Scientist: The target is a BolA family transcriptional regulator from a Planctomycetota bacterium: MMTPQEIDDRVKGVLPDAEVDVVDTRGDAQHWRVVVQSATFEGMSLIEQHKLVMSSLGDEIGKRMHAVEIKTIVRAG

The starting binder is a nanobody, numbered sequentially along its chain: QVQLQESGGGLVQAGGSLRLSCAASGNIENIYRMGWYRQAPGKEREFVASITRGGRTDYADSVKGRFTISRDNAKNTVYLQMNSLKPEDTAVYYCAVLIVTFGLDLRLYPYWGQGTQVTVSS

Structure prediction before any mutation:
């Protein structure tokens, strides 16, 4: 089963500076909300930011993760 | 706004084969993945196979080498060819279409078919 720690690790694998908040929205380890804050997003379009986070999780989305919602926040800094 | 129509389930003896189909219609441009899950009585729904728009496939370890997922782009239909069936493959099989929505948040959510029963007798 996916865990919040594994999701955090995967996101930080592509965004080492990220602050990551992971919520199992239904308590079933299959429906997730992931909020990622990073200075690396500076200068990236919203779509580029989302795709970068998606790339860290993409092989599990539609496999161990049934659904995911991703929010990205540009951290000033 | 994707409509799913599943077919192909049934009863088969161990060692036999079945082919499941799932036709998708509606807003198919937003499909990230199409695939199959299954749920046996008293167990959690588990991933079986998926195929992306570009044709990349993925399989659960328990079905690798026996099941093949494929896509007919002209018909917007995915197929699950199930060979060398075992009693432990008995389950309701659900077609799933994972829709991506790009907005203020990125959202990837499945639409589910109604399920089709596969029963493998020993």
């Amino acid at each position: 089963m996916m865990t919040p720690q594994e999701i955090d690790d995967r996101v930080k694998g592509v965004l080492p500076d990220a602050e990551v908040d992971v919520v199992d929205t239904r308590g079933d380890a299959q429906h997730w909300r992931v909020v990622v804050q990073s200075a690396t997003f500076e200068g990236m379009s919203l779509i580029e930011q989302h795709k970068l986070v998606m790339s860290s999780l993409g092989d599990e989305i539609g496999k161990r993760m049934h659904a995911v919602e991703i929010k990205t926040i540009v951290r000033a800094g | 706004q994707v409509q799913l129509q599943e077919s192909g389930g049934g009863l088969v003896q161990a060692g036999g084969s079945l082919r499941l189909s799932c036709a998708a219609s509606g807003n198919i441009e937003n499909i990230y993945r199409m695939g199959w899950y299954r749920q046996a009585p008293g167990k959690e729904r588990e991933f079986v196979a998926s195929i992306t728009r570009g044709g990349r496939t993925d399989y659960a370890d328990s079905v690798k080498g026996r099941f093949t997922i494929s896509r007919d782009n002209a018909k917007n239909t995915v197929y699950l060819q199930m060979n060398s069936l075992k009693p432990e493959d008995t389950a309701v099989y659900y077609c799933a279409v994972l829709i991506v929505t790009f907005g203020l948040d990125l959202r990837l959510y499945p639409y589910w078919g109604q399920g089709t029963q596969v029963t493998v007798s020993s």

Colleague: All structures and binding effects here are computed rather than measured.

Scientist: What consequence does P to L at position 110, in the binder's CDR3, have for binding?

Colleague: Predicted binding becomes much stronger, and this is now the running best. Proline rests against target H66 and A67. Leucine contacts target G62 and H66, adding a backbone hydrogen bond with H66. Proline has no amide hydrogen to donate, so supplying one plausibly explains much of the gain.

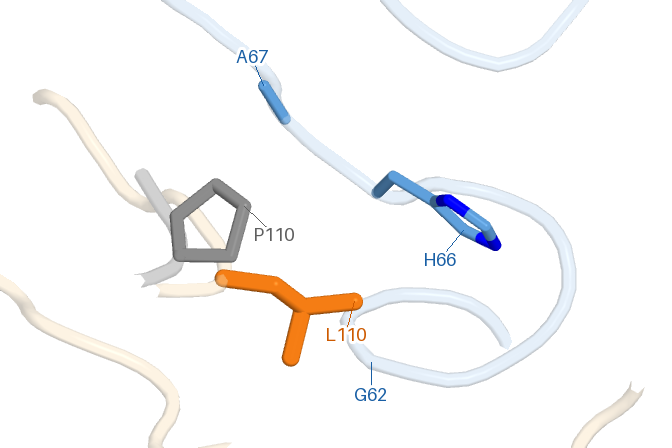
P to L at position 110 beside target G62, H66 and A67, with the old side chain gray, the new one orange and the target's residues blue. Dashes in these pictures mark polar contacts in a single prediction; the text follows the consensus of the predictions, so the two can differ.

Scientist: Do D to L at position 58 and D to S at position 105 leave the target bound more firmly?

Colleague: Yes, more firmly in the prediction, and both carry forward. In CDR2, position 58 trades a salt bridge with target K63 for packing against target D59 and K63. In CDR3, D105 pairs with target R33 and K71 but sits near the negative E69, whereas serine hydrogen-bonds to E69. Relieving that repulsion may help, though neither substitution can be credited alone.

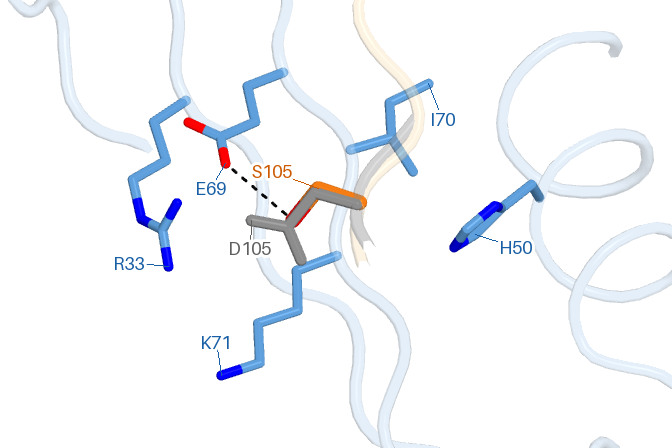
D to S at position 105, with target R33, E69 and K71.

Scientist: Would L to Y at position 106 with Y to W at position 109 strengthen the grip?

Colleague: No, the predicted grip weakens greatly, and no reliable bound arrangement emerges. In the running best, L106 nestles against target H50, M54 and I70, while Y109 lies on target A67. Larger rings might crowd either site.

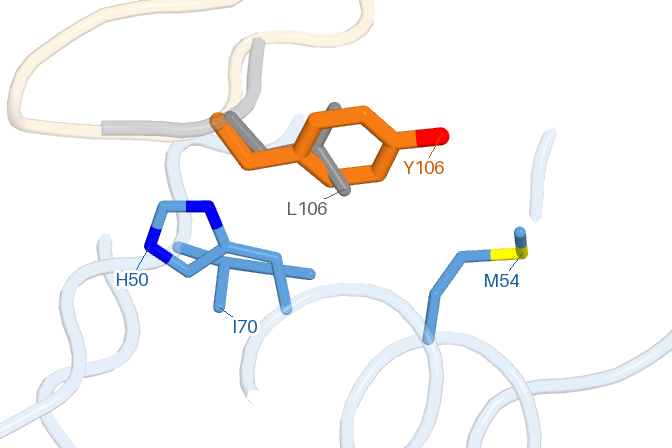
L to Y at position 106, with target H50, M54 and I70.

Scientist: Might L to E at position 58 be expected to bind more poorly?

Colleague: Yes, poorer binding is expected. Glutamate forms a salt bridge with target K63, but leucine's contact with target D59 goes, as does the bridge from binder R56 to D59. An acid so near D59 may cost more than it gains.

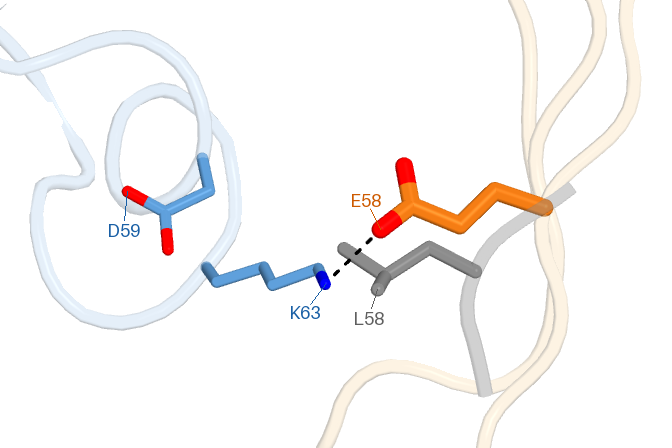
L to E at position 58, with target D59 and K63.

Scientist: Which way do Y to W at position 32 and L to V at position 106 shift affinity?

Colleague: Neither way; predicted affinity holds about steady, so the running best stays. In CDR1, tryptophan presses on target M54, which tyrosine only grazes. Valine keeps leucine's contacts with target H50, M54 and I70, including the backbone hydrogen bond to I70. A smaller hydrophobic side chain seems acceptable there, at least in this pairing.

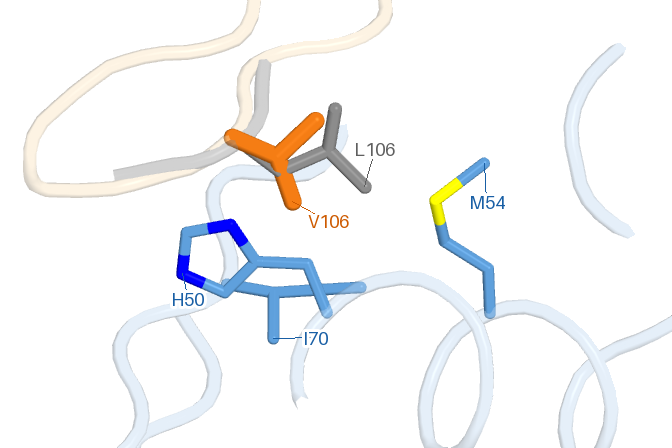
L to V at position 106, with target H50, M54 and I70.

Scientist: What's the verdict on R to K at position 56?

Colleague: Neutral, with computed binding about the same, so arginine remains. This CDR2 arginine forms a salt bridge with target D59, which the shorter lysine hardly reaches. That bridge therefore seems dispensable when the positive charge is kept.

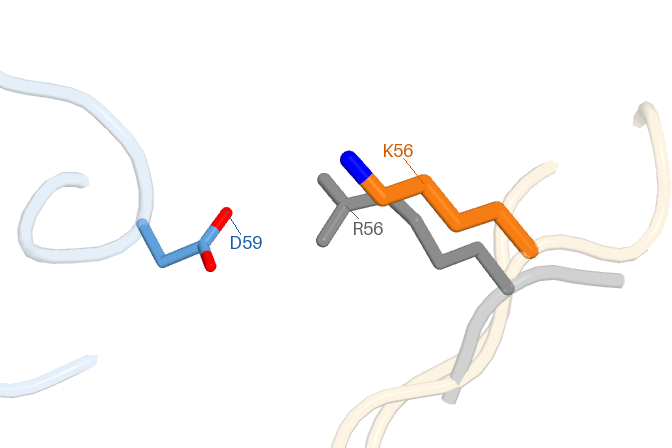
R to K at position 56, with target D59.

Scientist: What do L to Y at position 58 and L to I at position 98 do to binding?

Colleague: Predicted binding becomes much weaker. Tyrosine loses leucine's contact with target D59 and only brushes K63, and binder R56 no longer pairs with D59. In CDR3, I98 meets target I61 and G62 just as leucine does. The visible losses cluster around position 58, but isoleucine's branching could also matter.

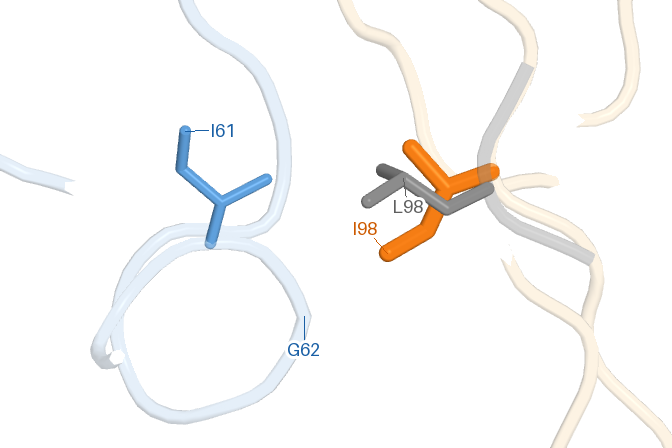
L to I at position 98, with target I61 and G62.

Scientist: Is the target held more firmly with L to M at position 106?

Colleague: No, about as firmly in the model, and leucine stays. Methionine preserves the packing on target H50, M54 and I70 and the backbone bond to I70. Binder S105 also picks up target K71, without evident benefit. A flexible, nonpolar chain apparently does leucine's job.

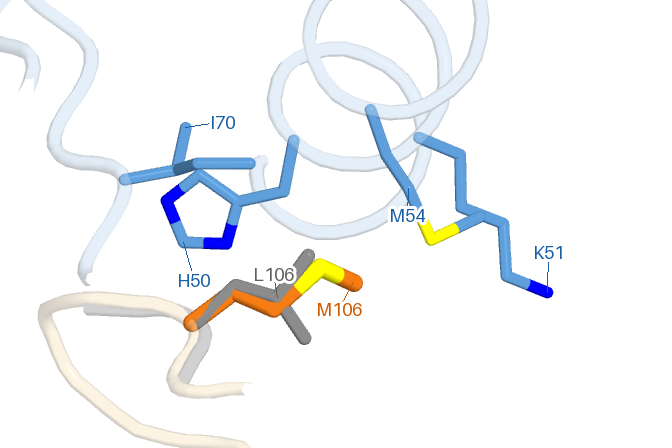
L to M at position 106, with target H50, K51, M54 and I70.

Scientist: Would L to F at position 58 plus L to G at position 98 tighten the hold?

Colleague: No, the predicted hold is far weaker, and the binder's placement is uncertain. Glycine removes the side chain that covers target I61 and G62, while phenylalanine brings a rigid ring to leucine's site by target D59 and K63. Either could be responsible.

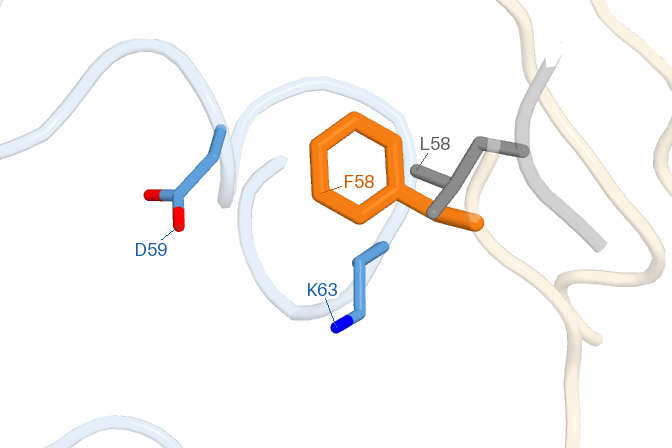
L to F at position 58, with target D59 and K63.

Scientist: Should we expect poorer binding from L to Y at position 108?

Colleague: Yes, far poorer binding is expected. Like leucine, this CDR3 tyrosine contacts target M54, I61 and V68 and keeps the backbone hydrogen bond with V68. However, binder L106 loses touch with target M54. The bulky ring may displace its neighbour in a tight hydrophobic patch, though the contacts only partly explain so large a drop.

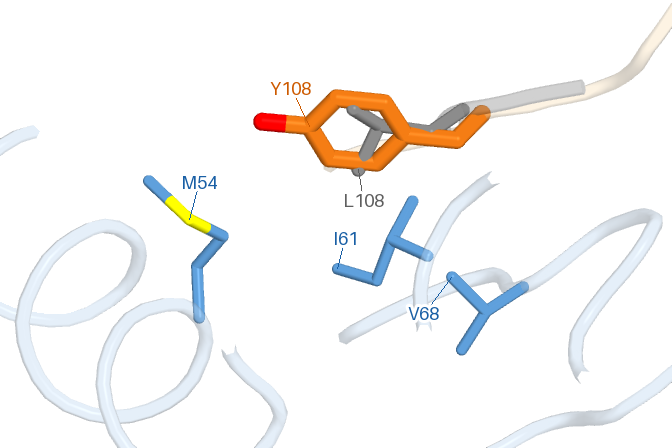
L to Y at position 108, with target M54, I61 and V68.

Scientist: Predict how affinity moves with L to I at position 104 and Y to S at position 109.

Colleague: It likely stays level, and neither is kept. L104 in CDR3 skims target L46 and H50, while I104 hydrogen-bonds to H50 through its backbone. Serine gives up most of tyrosine's contact with target A67. These effects may cancel, or both may be minor.

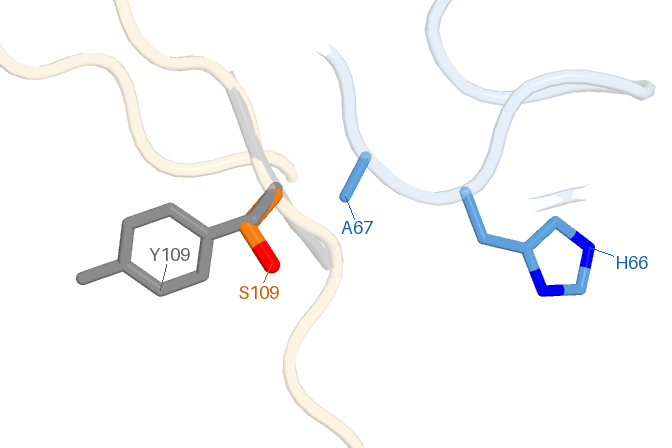
Y to S at position 109, with target H66 and A67.

Scientist: What's the verdict on G to E at position 103 with L to V at position 110?

Colleague: Unfavorable, with much weaker predicted binding and no trustworthy model of the complex. G103 lies at the edge of target L46 and H50, where CDR3 may need its flexibility or small size. Valine may also fall short of leucine's packing on target G62 and H66. This trial cannot separate the two.

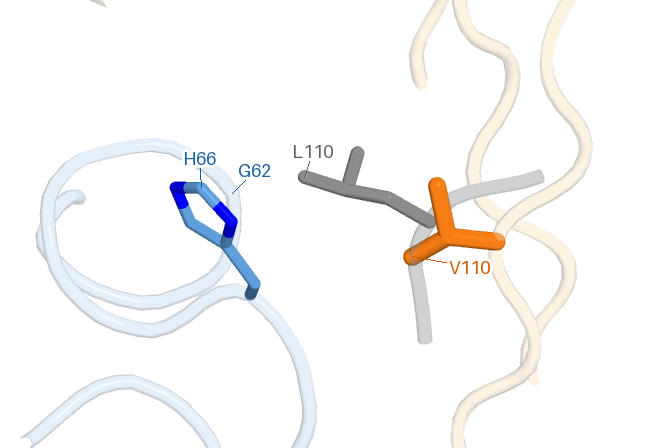
L to V at position 110, laid onto the earlier design's pose, with target G62 and H66.

Scientist: What follows from L to N at position 106 and L to I at position 108?

Colleague: Computed binding becomes far weaker, with no dependable docked position. Both leucines pack on target M54, and their backbones pair with target I70 and V68 respectively. Asparagine puts a polar group into that largely nonpolar patch, and isoleucine branches closer to the backbone. Either might spoil the fit.

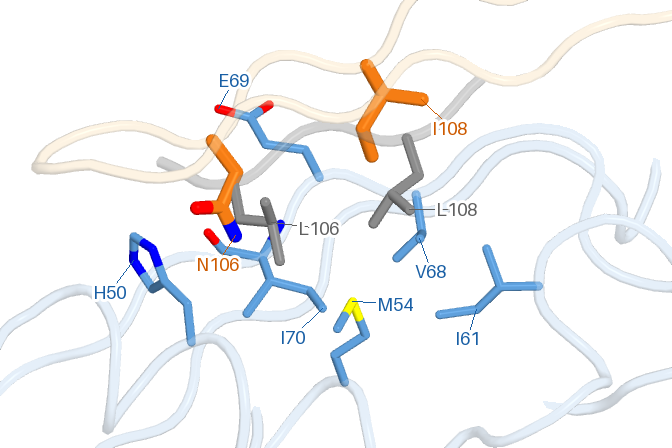
L to N at position 106 and L to I at position 108, laid onto the earlier design's pose, with target H50, M54, I61, V68 and I70.

Scientist: Do L to R at position 104 and L to P at position 110 give a firmer hold than the running best?

Colleague: No, a much looser one is predicted. Arginine, like leucine, stays at the fringe near target L46 and H50. Proline still touches target H66 but loses the backbone bond to it, and position 110 and binder L98 both leave target G62. That fits the first trial in reverse, although arginine may contribute.

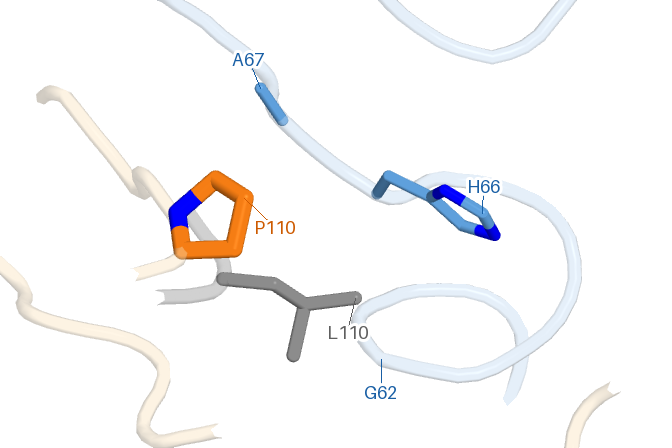
L to P at position 110, with target G62, H66 and A67.

Scientist: Would R to K at position 33 and Y to R at position 109 strengthen the grip?

Colleague: Yes, predicted binding strengthens, making this the running best. In CDR1, binder R33 has only glancing contact with target D59 and I61, whereas lysine hydrogen-bonds to the I61 backbone. R109 keeps tyrosine's packing on target A67 but approaches the like-charged target R26. The lysine's bond is a plausible source of the gain, though it isn't isolated.

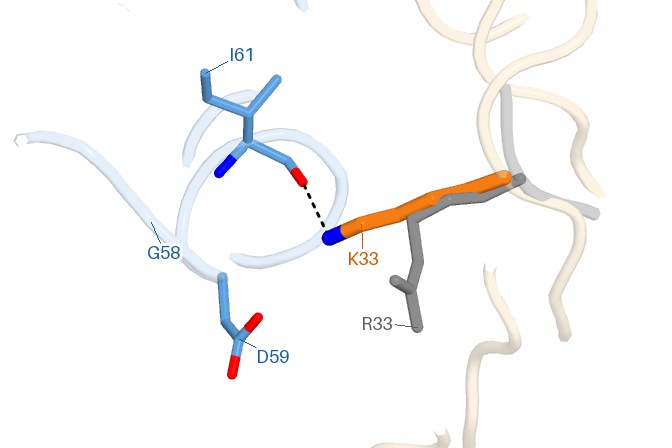
R to K at position 33, with target G58, D59 and I61.

Scientist: Might K to R at position 33 with L to M at position 58 bind more poorly?

Colleague: Yes, poorer binding is expected. Arginine gives up the hydrogen bond to target I61. Methionine touches target D59 and K63, where leucine now meets only D59. This again suggests lysine suits position 33, but methionine may share the blame.

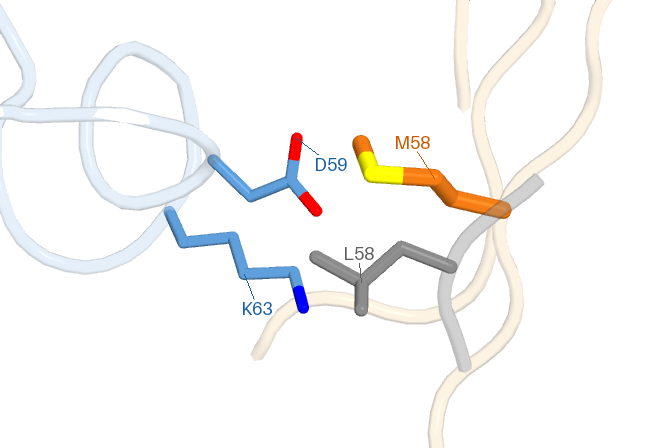
L to M at position 58, with target D59 and K63.

Scientist: Where does affinity go with R to Y at position 56 and L to H at position 106?

Colleague: Downward; it likely drops sharply, and no convincing complex is modelled. Tyrosine removes the charge facing target D59, and histidine puts a polar ring where leucine meets target H50, M54 and I70. Both are plausible causes.

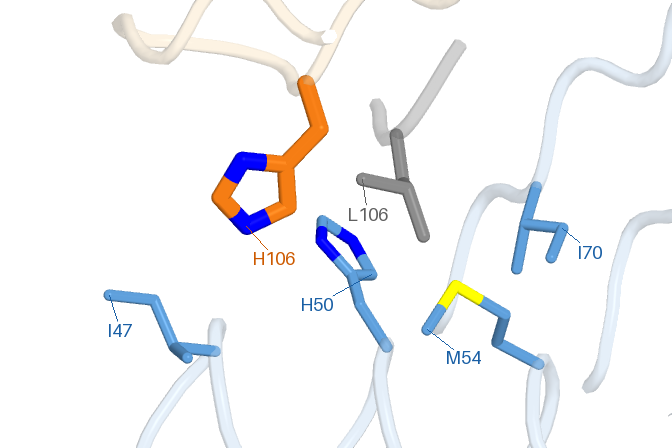
L to H at position 106, laid onto the earlier design's pose, with target I47, H50, M54 and I70.

Scientist: Which design comes out best overall?

Colleague: The one carrying binder K33, L58, S105, R109 and L110. Its interface is confidently modelled, and it is predicted to bind far better than the start: QVQLQESGGGLVQAGGSLRLSCAASGNIENIYKMGWYRQAPGKEREFVASITRGGRTLYADSVKGRFTISRDNAKNTVYLQMNSLKPEDTAVYYCAVLIVTFGLSLRLRLYWGQGTQVTVSS

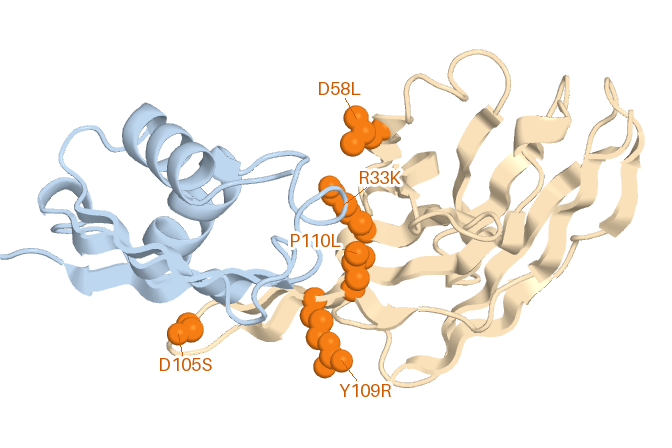
The final complex, with the target pale blue, the binder pale orange and the side chains that differ from the start as orange spheres.

Scientist: So what does this target want from a binder?

Colleague: The predictions favor a CDR3 whose backbone at positions 106, 108 and 110 pairs with target I70, V68 and H66, with nonpolar side chains covering the patch around target M54, I61 and G62. Leucine suits all three, as well as position 98, and position 106 also accepts methionine and apparently valine.

Around that core, they favor lysine at 33 reaching the target I61 backbone, leucine at 58 beside target D59, and neutral serine at 105 beside target E69, although each arrives with a partner substitution. Position 56 takes arginine or lysine, and 109 seems tolerant. Binder R107 pairs with target E69, and framework Y37, F47 and W112 meet target G62, K63 and H66, but these are never varied.

The predictions argue against proline at 110, tyrosine at 108 and glutamate at 58, despite its salt bridge. With less certainty, since they appear only in paired substitutions, they also disfavor polar or aromatic residues at 106 and aromatic rings at 58.